Mutating a minibinder against a SelB winged helix domain protein

The target is the translation elongation factor SelB winged helix type 3 domain-containing protein from Gemmatimonadota.

Target sequence: MALQTIDVCAVLRSAVNQNYGNLVTRDTGMAVRHQIERELMANREGGVTSLDFSSIGLMDYSCADEVVAKLLVLLQNDDIARGGYVVFRGIGEDHLELVESVLKHHDLALVCLCEDGIPRLIGRVSEAERRAWEMVRARGKACPADLADEFGFGEDFVAEVLDGLSRRRLVRRGEDTFLALDPSETLQ

Starting binder: MSRYERILRRLKRFAKENPDKKEPIEDLVADVQRAIDNGDDEDNPAAFDHFDRAVSQYLRALR

The predicted pose of the binder on its target:
Amino acid sequence: MALQTIDVCAVLRSAVNQNYGNLVTRDTGMAVRHQIERELMANREGGVTSLDFSSIGLMDYSCADEVVAKLLVLLQNDDIARGGYVVFRGIGEDHLELVESVLKHHDLALVCLCEDGIPRLIGRVSEAERRAWEMVRARGKACPADLADEFGFGEDFVAEVLDGLSRRRLVRRGEDTFLALDPSETLQ
Amino acid sequence: MSRYERILRRLKRFAKENPDKKEPIEDLVADVQRAIDNGDDEDNPAAFDHFDRAVSQYLRALR
Repeated sequence: MALQTIDVCAVLRSAVNQNYGNLVTRDTGMAVRHQIERELMANREGGVTSLDFSSIGLMDYSCADEVVAKLLVLLQNDDIARGGYVVFRGIGEDHLELVESVLKHHDLALVCLCEDGIPRLIGRVSEAERRAWEMVRARGKACPADLADEFGFGEDFVAEVLDGLSRRRLVRRGEDTFLALDPSETLQ
Repeated sequence: MSRYERILRRLKRFAKENPDKKEPIEDLVADVQRAIDNGDDEDNPAAFDHFDRAVSQYLRALR
């Protein structure tokens, strides 16, 4: 599958005719989210899209709630999003606290590419979820049996954790395996 | 006076004191005014602290 990147600042400027890349107000966030949704639905099914925030200046809570939280909720809905995945990049330290607050308020998590290129899990995750996610990321793919011994729990529990991560769209579901969600290496 | 109104006042003062930075600040003033008009400042009290810090960092970067 080909990697696609959406420049969020370009979407912002197009949607609201703004010269400076600030994500402020709920109205602005809604307009940007709707355009991102249109782009995700137009040409992709089952693929990974990178949302690039690196050129965004300010971001307030209401705008982040629309662009990040409500987008993620949409993507978890089988009726609308049909196997699409997103990862985030360019969320700097100045925005991370806000984004994490939005995610935790909604009981959400996302995969973020940090400046070092290593995917990280941001938001509301349990210790078991974080550990299972890291194991899948490190291996590229895994089934519950592969992880049970290292995880220290029964295979059924590991399968339940991995199923949960898949429903949250933090890993991809294969036939009998779960696959890492890494935009730099997951053009599959 | 709401926290967004205090931010708005601070932005206007910054633009007066830094006229070479007026253009980027005027867009932000309009956005903050619209947020006030829409009632966005009522969404989450902790979020205002984050936004206030972000505005301070943004203004420092412009200088």

All structures and binding outcomes here are computed, and none is measured.

1. Problem: Should the P24I variant be considered a downgrade from the starting binder? Solution: No, it is a predicted upgrade and becomes the incumbent. Like the proline before it, Ile24 in binder helix 2 rests against target Tyr20. Binder Tyr58 gains packing and a hydrogen bond with target Asn22, while binder Phe51 loses target Met59. Isoleucine may suit the helix better while still offering the tyrosine ring a nonpolar surface.

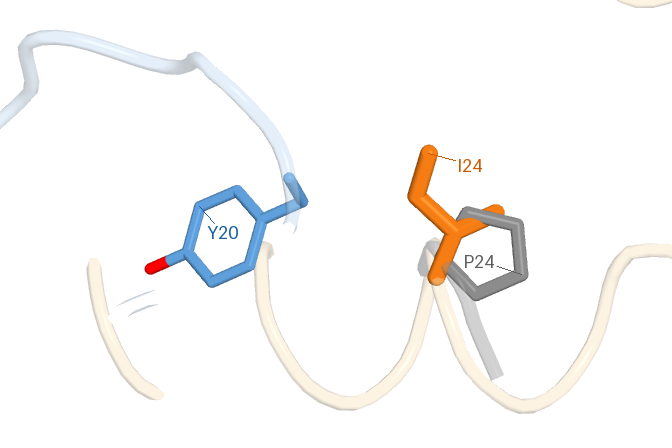
P24I beside target Tyr20, with the old side chain gray, the new one orange and target residues blue. Only one of the repeated predictions is pictured each time, with dashes for its possible hydrogen bonds; the text follows the consensus of the predictions, so the two can differ.

2. Problem: Does L28K reduce binding to the target? Solution: Yes, predicted binding falls sharply, and the mutation is dropped. Leu28 in binder helix 2 lies against target Leu58, whereas the lysine variant cannot be placed reliably on the target. A charged group is probably costly in this hydrophobic contact.

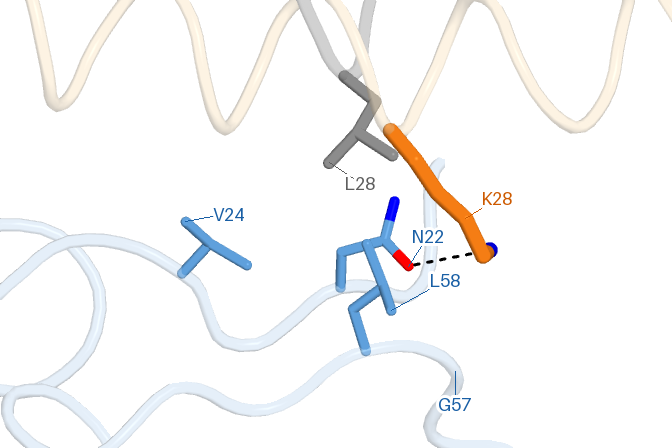
L28K with target Asn22, Val24, Gly57 and Leu58.

3. Problem: Does V55P tend to improve or spoil binding? Solution: It is predicted to spoil it badly, so valine stays. Val55 in binder helix 3 also touches target Leu58, and with proline no trustworthy binding arrangement emerges. Proline lacks the backbone NH needed within a helix and likely distorts this one.

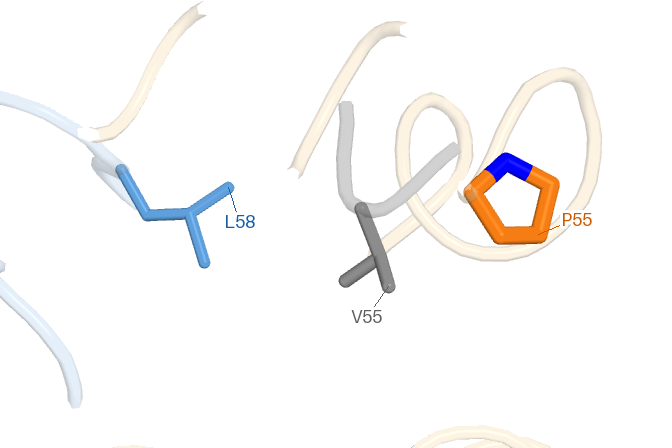
The V55P variant laid onto the earlier design's pose, with target Leu58.

4. Problem: How does R53K compare with the incumbent in affinity? Solution: It matches it closely in the prediction and is not adopted. Arg53 in binder helix 3 forms a salt bridge with target Glu97, while lysine finds no lasting partner. Binder Asn38 also loses its hydrogen bond to target Asp27. Neither link appears to contribute much here.

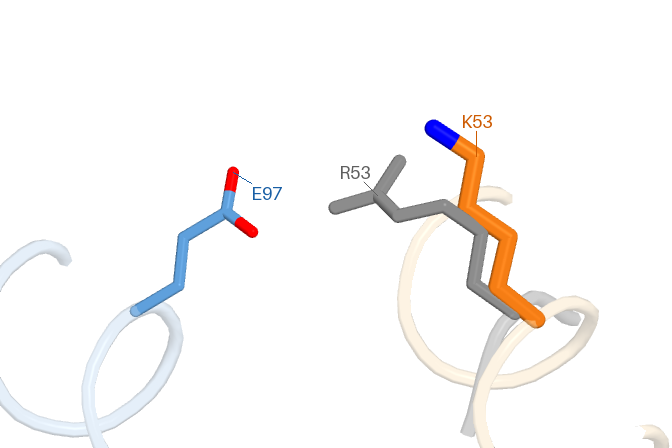
R53K with target Glu97.

5. Problem: Is the R34K variant a downgrade from the incumbent? Solution: Yes, a predicted downgrade, so arginine stays. Arg34 in binder helix 2 leans on target Thr25. Lysine keeps that contact and adds packing and a salt bridge with target Asp27. The contacts do not explain the decline, but they show that an extra charge pair need not help.

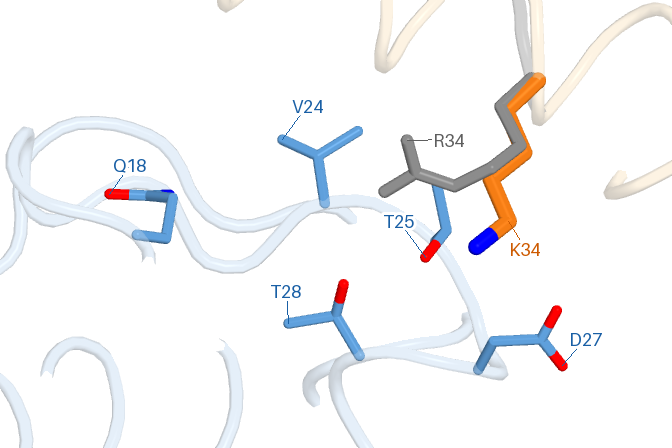
R34K with target Gln18, Val24, Thr25, Asp27 and Thr28.

6. Problem: Does R34L weaken binding? Solution: Yes, modelled binding weakens, and the incumbent stands. Leucine meets target Thr25 as arginine does, but binder Asn38 loses its hydrogen bond to target Asp27. Since lysine also falls short, neither positive charge nor contact with the threonine seems sufficient. Arginine's reach or flat guanidinium group may matter.

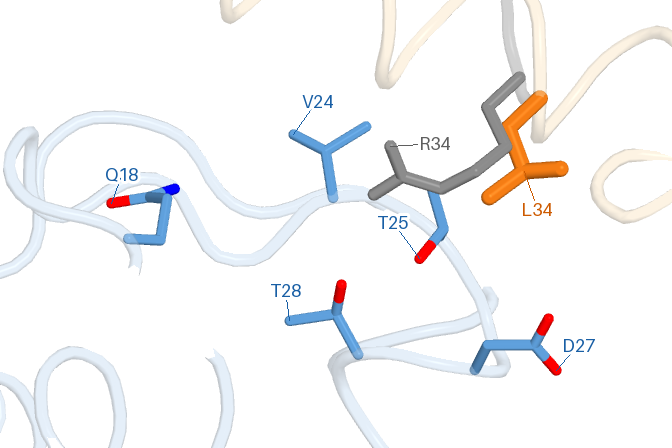
R34L with target Gln18, Val24, Thr25, Asp27 and Thr28.

7. Problem: Is A35L likely to improve or spoil binding? Solution: It is expected to improve it, and joins P24I in the incumbent. Ala35 in binder helix 2 only grazes target Thr25, whereas leucine nestles against target Val24, Thr25 and Asp60. The longer nonpolar side chain probably fills space that alanine leaves empty.

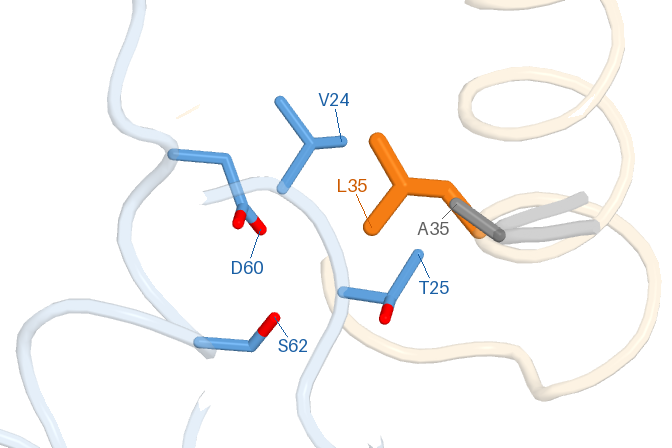
A35L with target Val24, Thr25, Asp60 and Ser62.

8. Problem: How does the affinity of F51M compare with the incumbent's? Solution: It falls short in the prediction, so phenylalanine stays. Phe51 in binder helix 3 covers target Val24 and Asp60, but methionine reaches only Asp60. Binder His50 gains a hydrogen bond to the backbone of target Met59, while binder Tyr58 loses its hold on target Asn22. A flexible chain seems a poor substitute for the broad, rigid ring.

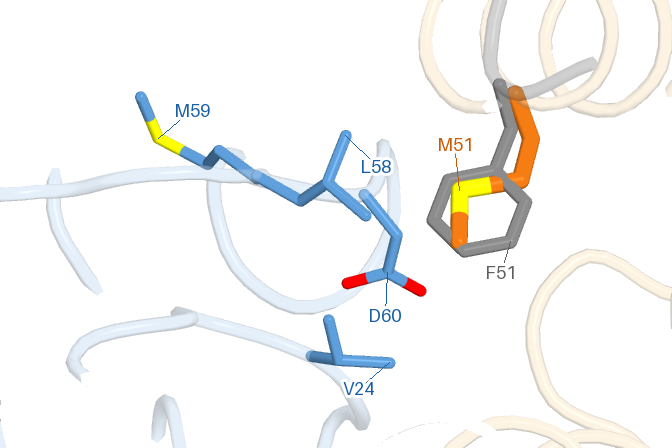
F51M with target Val24, Leu58, Met59 and Asp60.

9. Problem: Should L28Y count as a downgrade? Solution: Yes, its computed binding is weaker, and it is set aside. In this incumbent, binder Leu28 touches target Tyr20 and Leu58. Tyrosine trades Tyr20 for target Asn22, and binder Tyr58 loses both Asn22 and Leu58. Binder Asp31 gains a hydrogen bond to Asn22, and binder Phe51 picks up target Leu58 and Met59, apparently without compensating. The larger ring may crowd out its neighbor.

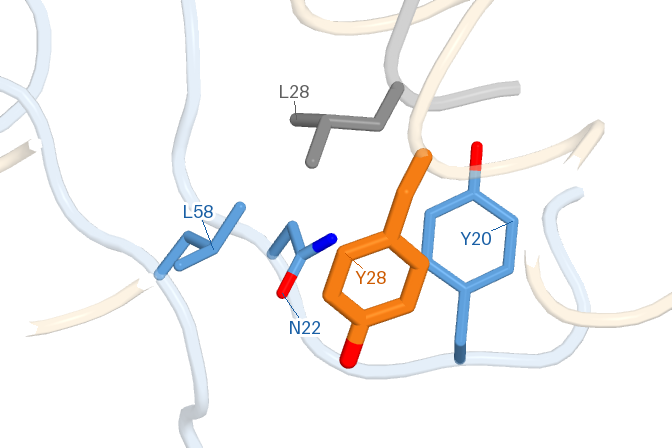
L28Y with target Tyr20, Asn22 and Leu58.

10. Problem: Does D40G reduce binding? Solution: Yes, the predicted reduction is large, so aspartate stays. From the loop between binder helices 2 and 3, Asp40 hydrogen-bonds to the backbone of target Arg26 and presses against Arg26 and Ser62. Glycine holds none of these contacts, and binder Leu35 loses target Asp60. The mutation likely removes an anchor and may also loosen the loop.

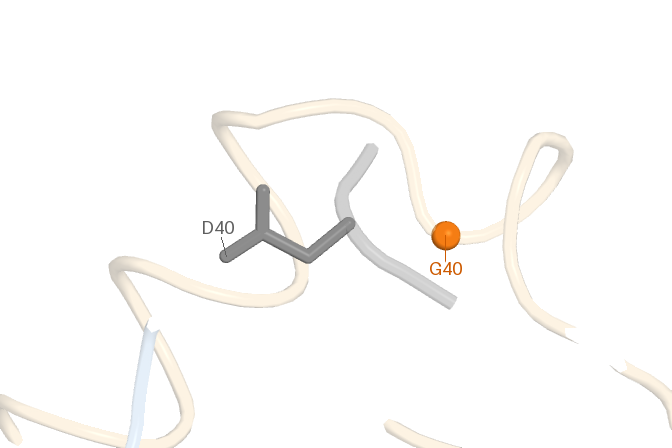
D40G, with the old binder laid onto the new pose and no target residue near enough to draw.

11. Problem: Does R53E tend to help or harm binding? Solution: It seems to do neither in the prediction, and the incumbent is unchanged. Glutamate gives up the salt bridge between binder Arg53 and target Glu97 and makes no stable contact of its own. As with lysine, the loss is tolerated, perhaps because water readily satisfies these charges.

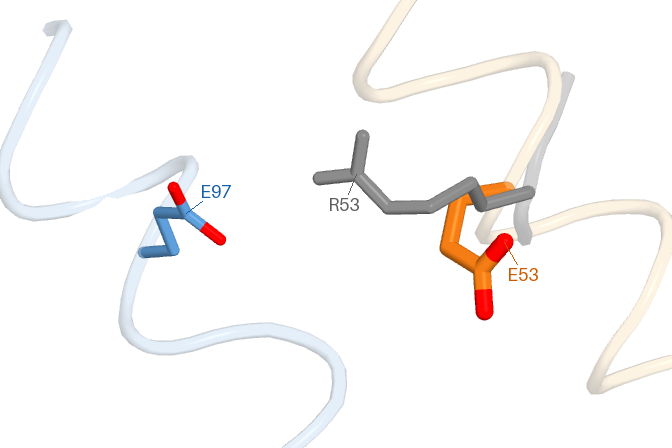
R53E with target Glu97.

12. Problem: How does Y58G compare with the incumbent in affinity? Solution: It is predicted to fall far short and is discarded. Tyr58 in binder helix 3 hydrogen-bonds to target Asn22 and lies against both Asn22 and Leu58. Glycine loses all of this, although binder Phe51 now reaches target Leu58. Removing the ring probably leaves a gap, and glycine may weaken the helix too.

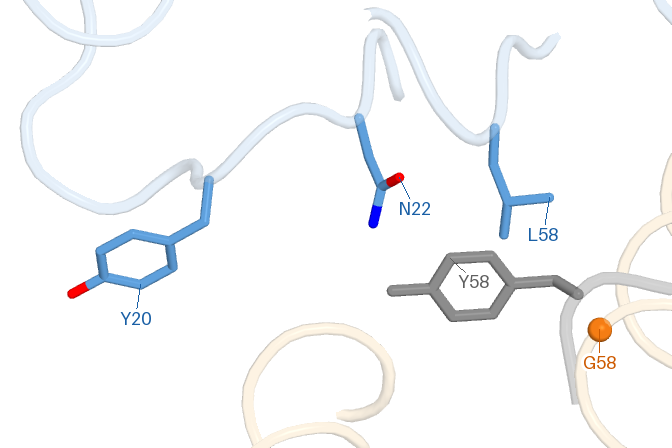
Y58G with target Tyr20, Asn22 and Leu58.

13. Problem: Is the L35P variant a downgrade? Solution: Yes, a steep predicted one, so leucine stays. Of leucine's target partners Val24, Thr25 and Asp60, proline keeps only Thr25. Binder Arg34 loses Thr25, and binder Asp40 loses target Ser62 and its hydrogen bond to target Arg26. New contacts form from binder Leu28, Glu42 and Phe51 to target Val24, Ser62 and Leu58, respectively. This reshuffling suggests that proline disturbs helix 2 and the following loop.

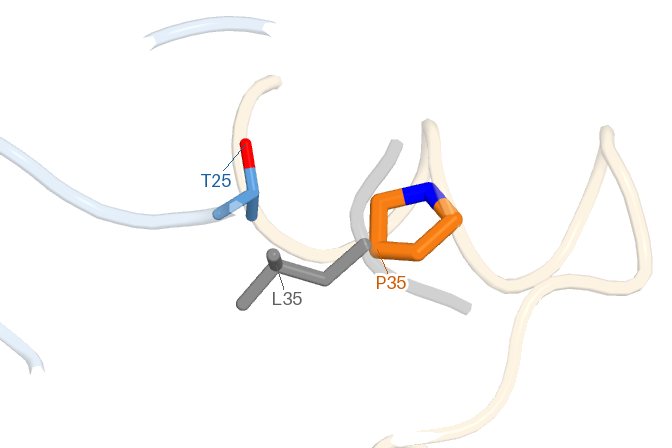
L35P with target Thr25, the old binder laid onto the new pose.

14. Problem: Does L35F lower affinity for the target? Solution: Yes, computed affinity drops steeply, and the mutation is not kept. Phenylalanine retains target Thr25 but loses Val24 and Asp60, while binder Asp40 slips off target Ser62. The ring is hydrophobic, yet it seems too bulky or rigid for the space leucine fills.

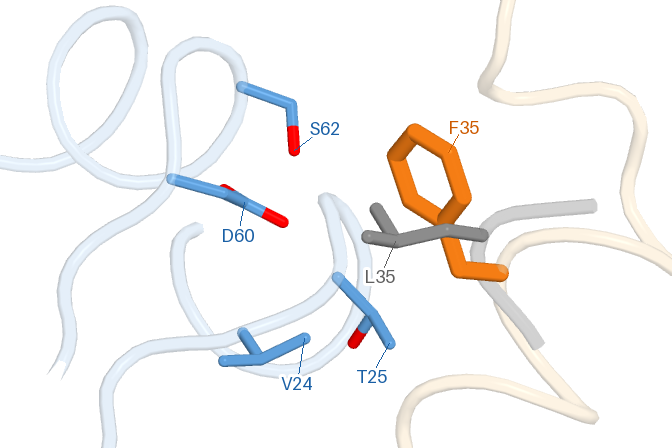
L35F with target Val24, Thr25, Asp60 and Ser62.

15. Problem: Would L35H improve or spoil binding? Solution: It is expected to spoil it, so the incumbent stands. Histidine exchanges leucine's packing for a hydrogen bond to target Asp60, and binder Tyr58 lets go of target Asn22. The polar link apparently cannot replace a close nonpolar fit.

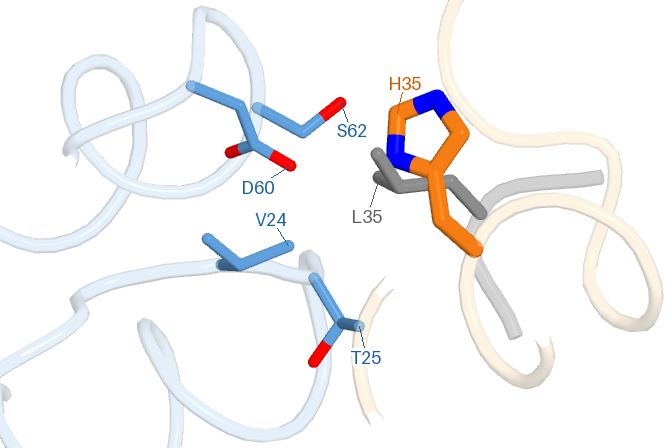
L35H with target Val24, Thr25, Asp60 and Ser62.

16. Problem: How does D27L compare with the incumbent in affinity? Solution: It outperforms it in the prediction and is kept. Position 27 in binder helix 2 sits against target Tyr20 both before and after. With the partner unchanged, the likely explanation is chemical: leucine suits an aromatic surface better than a charged carboxylate does, and it also favors the helix.

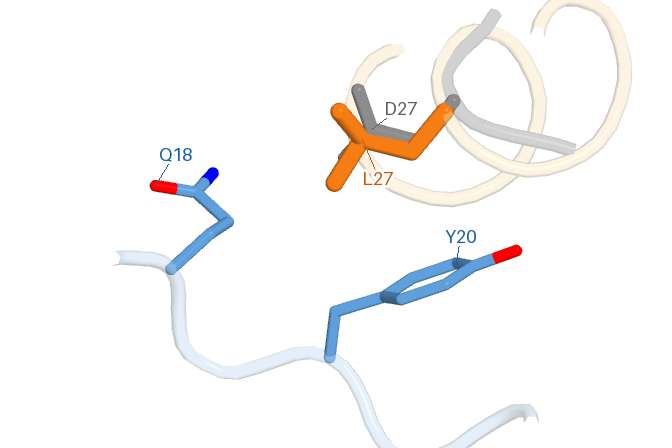
D27L with target Gln18 and Tyr20.

The best design combines P24I, A35L and D27L, and is predicted to bind far better than the starting binder.

Final binder: MSRYERILRRLKRFAKENPDKKEIIELLVADVQRLIDNGDDEDNPAAFDHFDRAVSQYLRALR

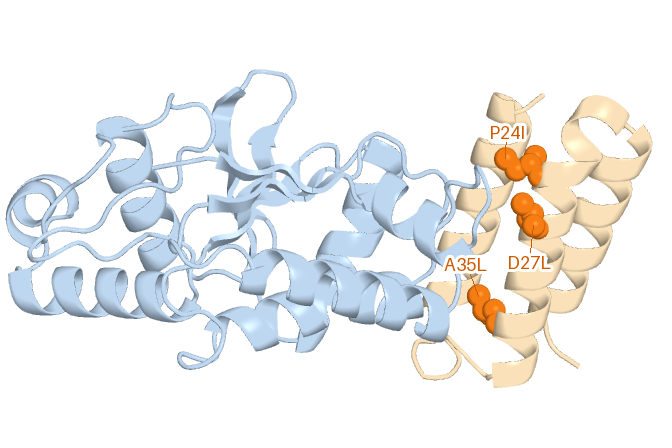
The final complex, with the target pale blue, the binder pale orange and side chains that differ from the start as orange spheres.

The predictions favor a closely fitted, largely nonpolar face against the target's loops. Target Tyr20 prefers aliphatic partners at binder positions 24 and 27. Target Leu58 is best served, among the residues tried, by binder Leu28, Val55 and Tyr58, the last also hydrogen-bonding to target Asn22. Binder Phe51 supplies a ring against target Val24 and Asp60, and position 35 favors leucine, which in the final design rests on Asp60.

Among polar residues, the predictions favor keeping binder Arg34 by target Thr25 and binder Asp40 at the backbone of target Arg26. Binder position 53 tolerates either charge. Binder Asp41 hydrogen-bonds to target Ser62 in the final model, but its contribution is untested.

On the binder, the predictions argue against proline at helical positions 35 and 55, glycine at 40 and 58, lysine at 28, methionine at 51, and aromatic rings at 28 and 35. A new salt bridge or hydrogen bond is not by itself a sign of stronger predicted binding.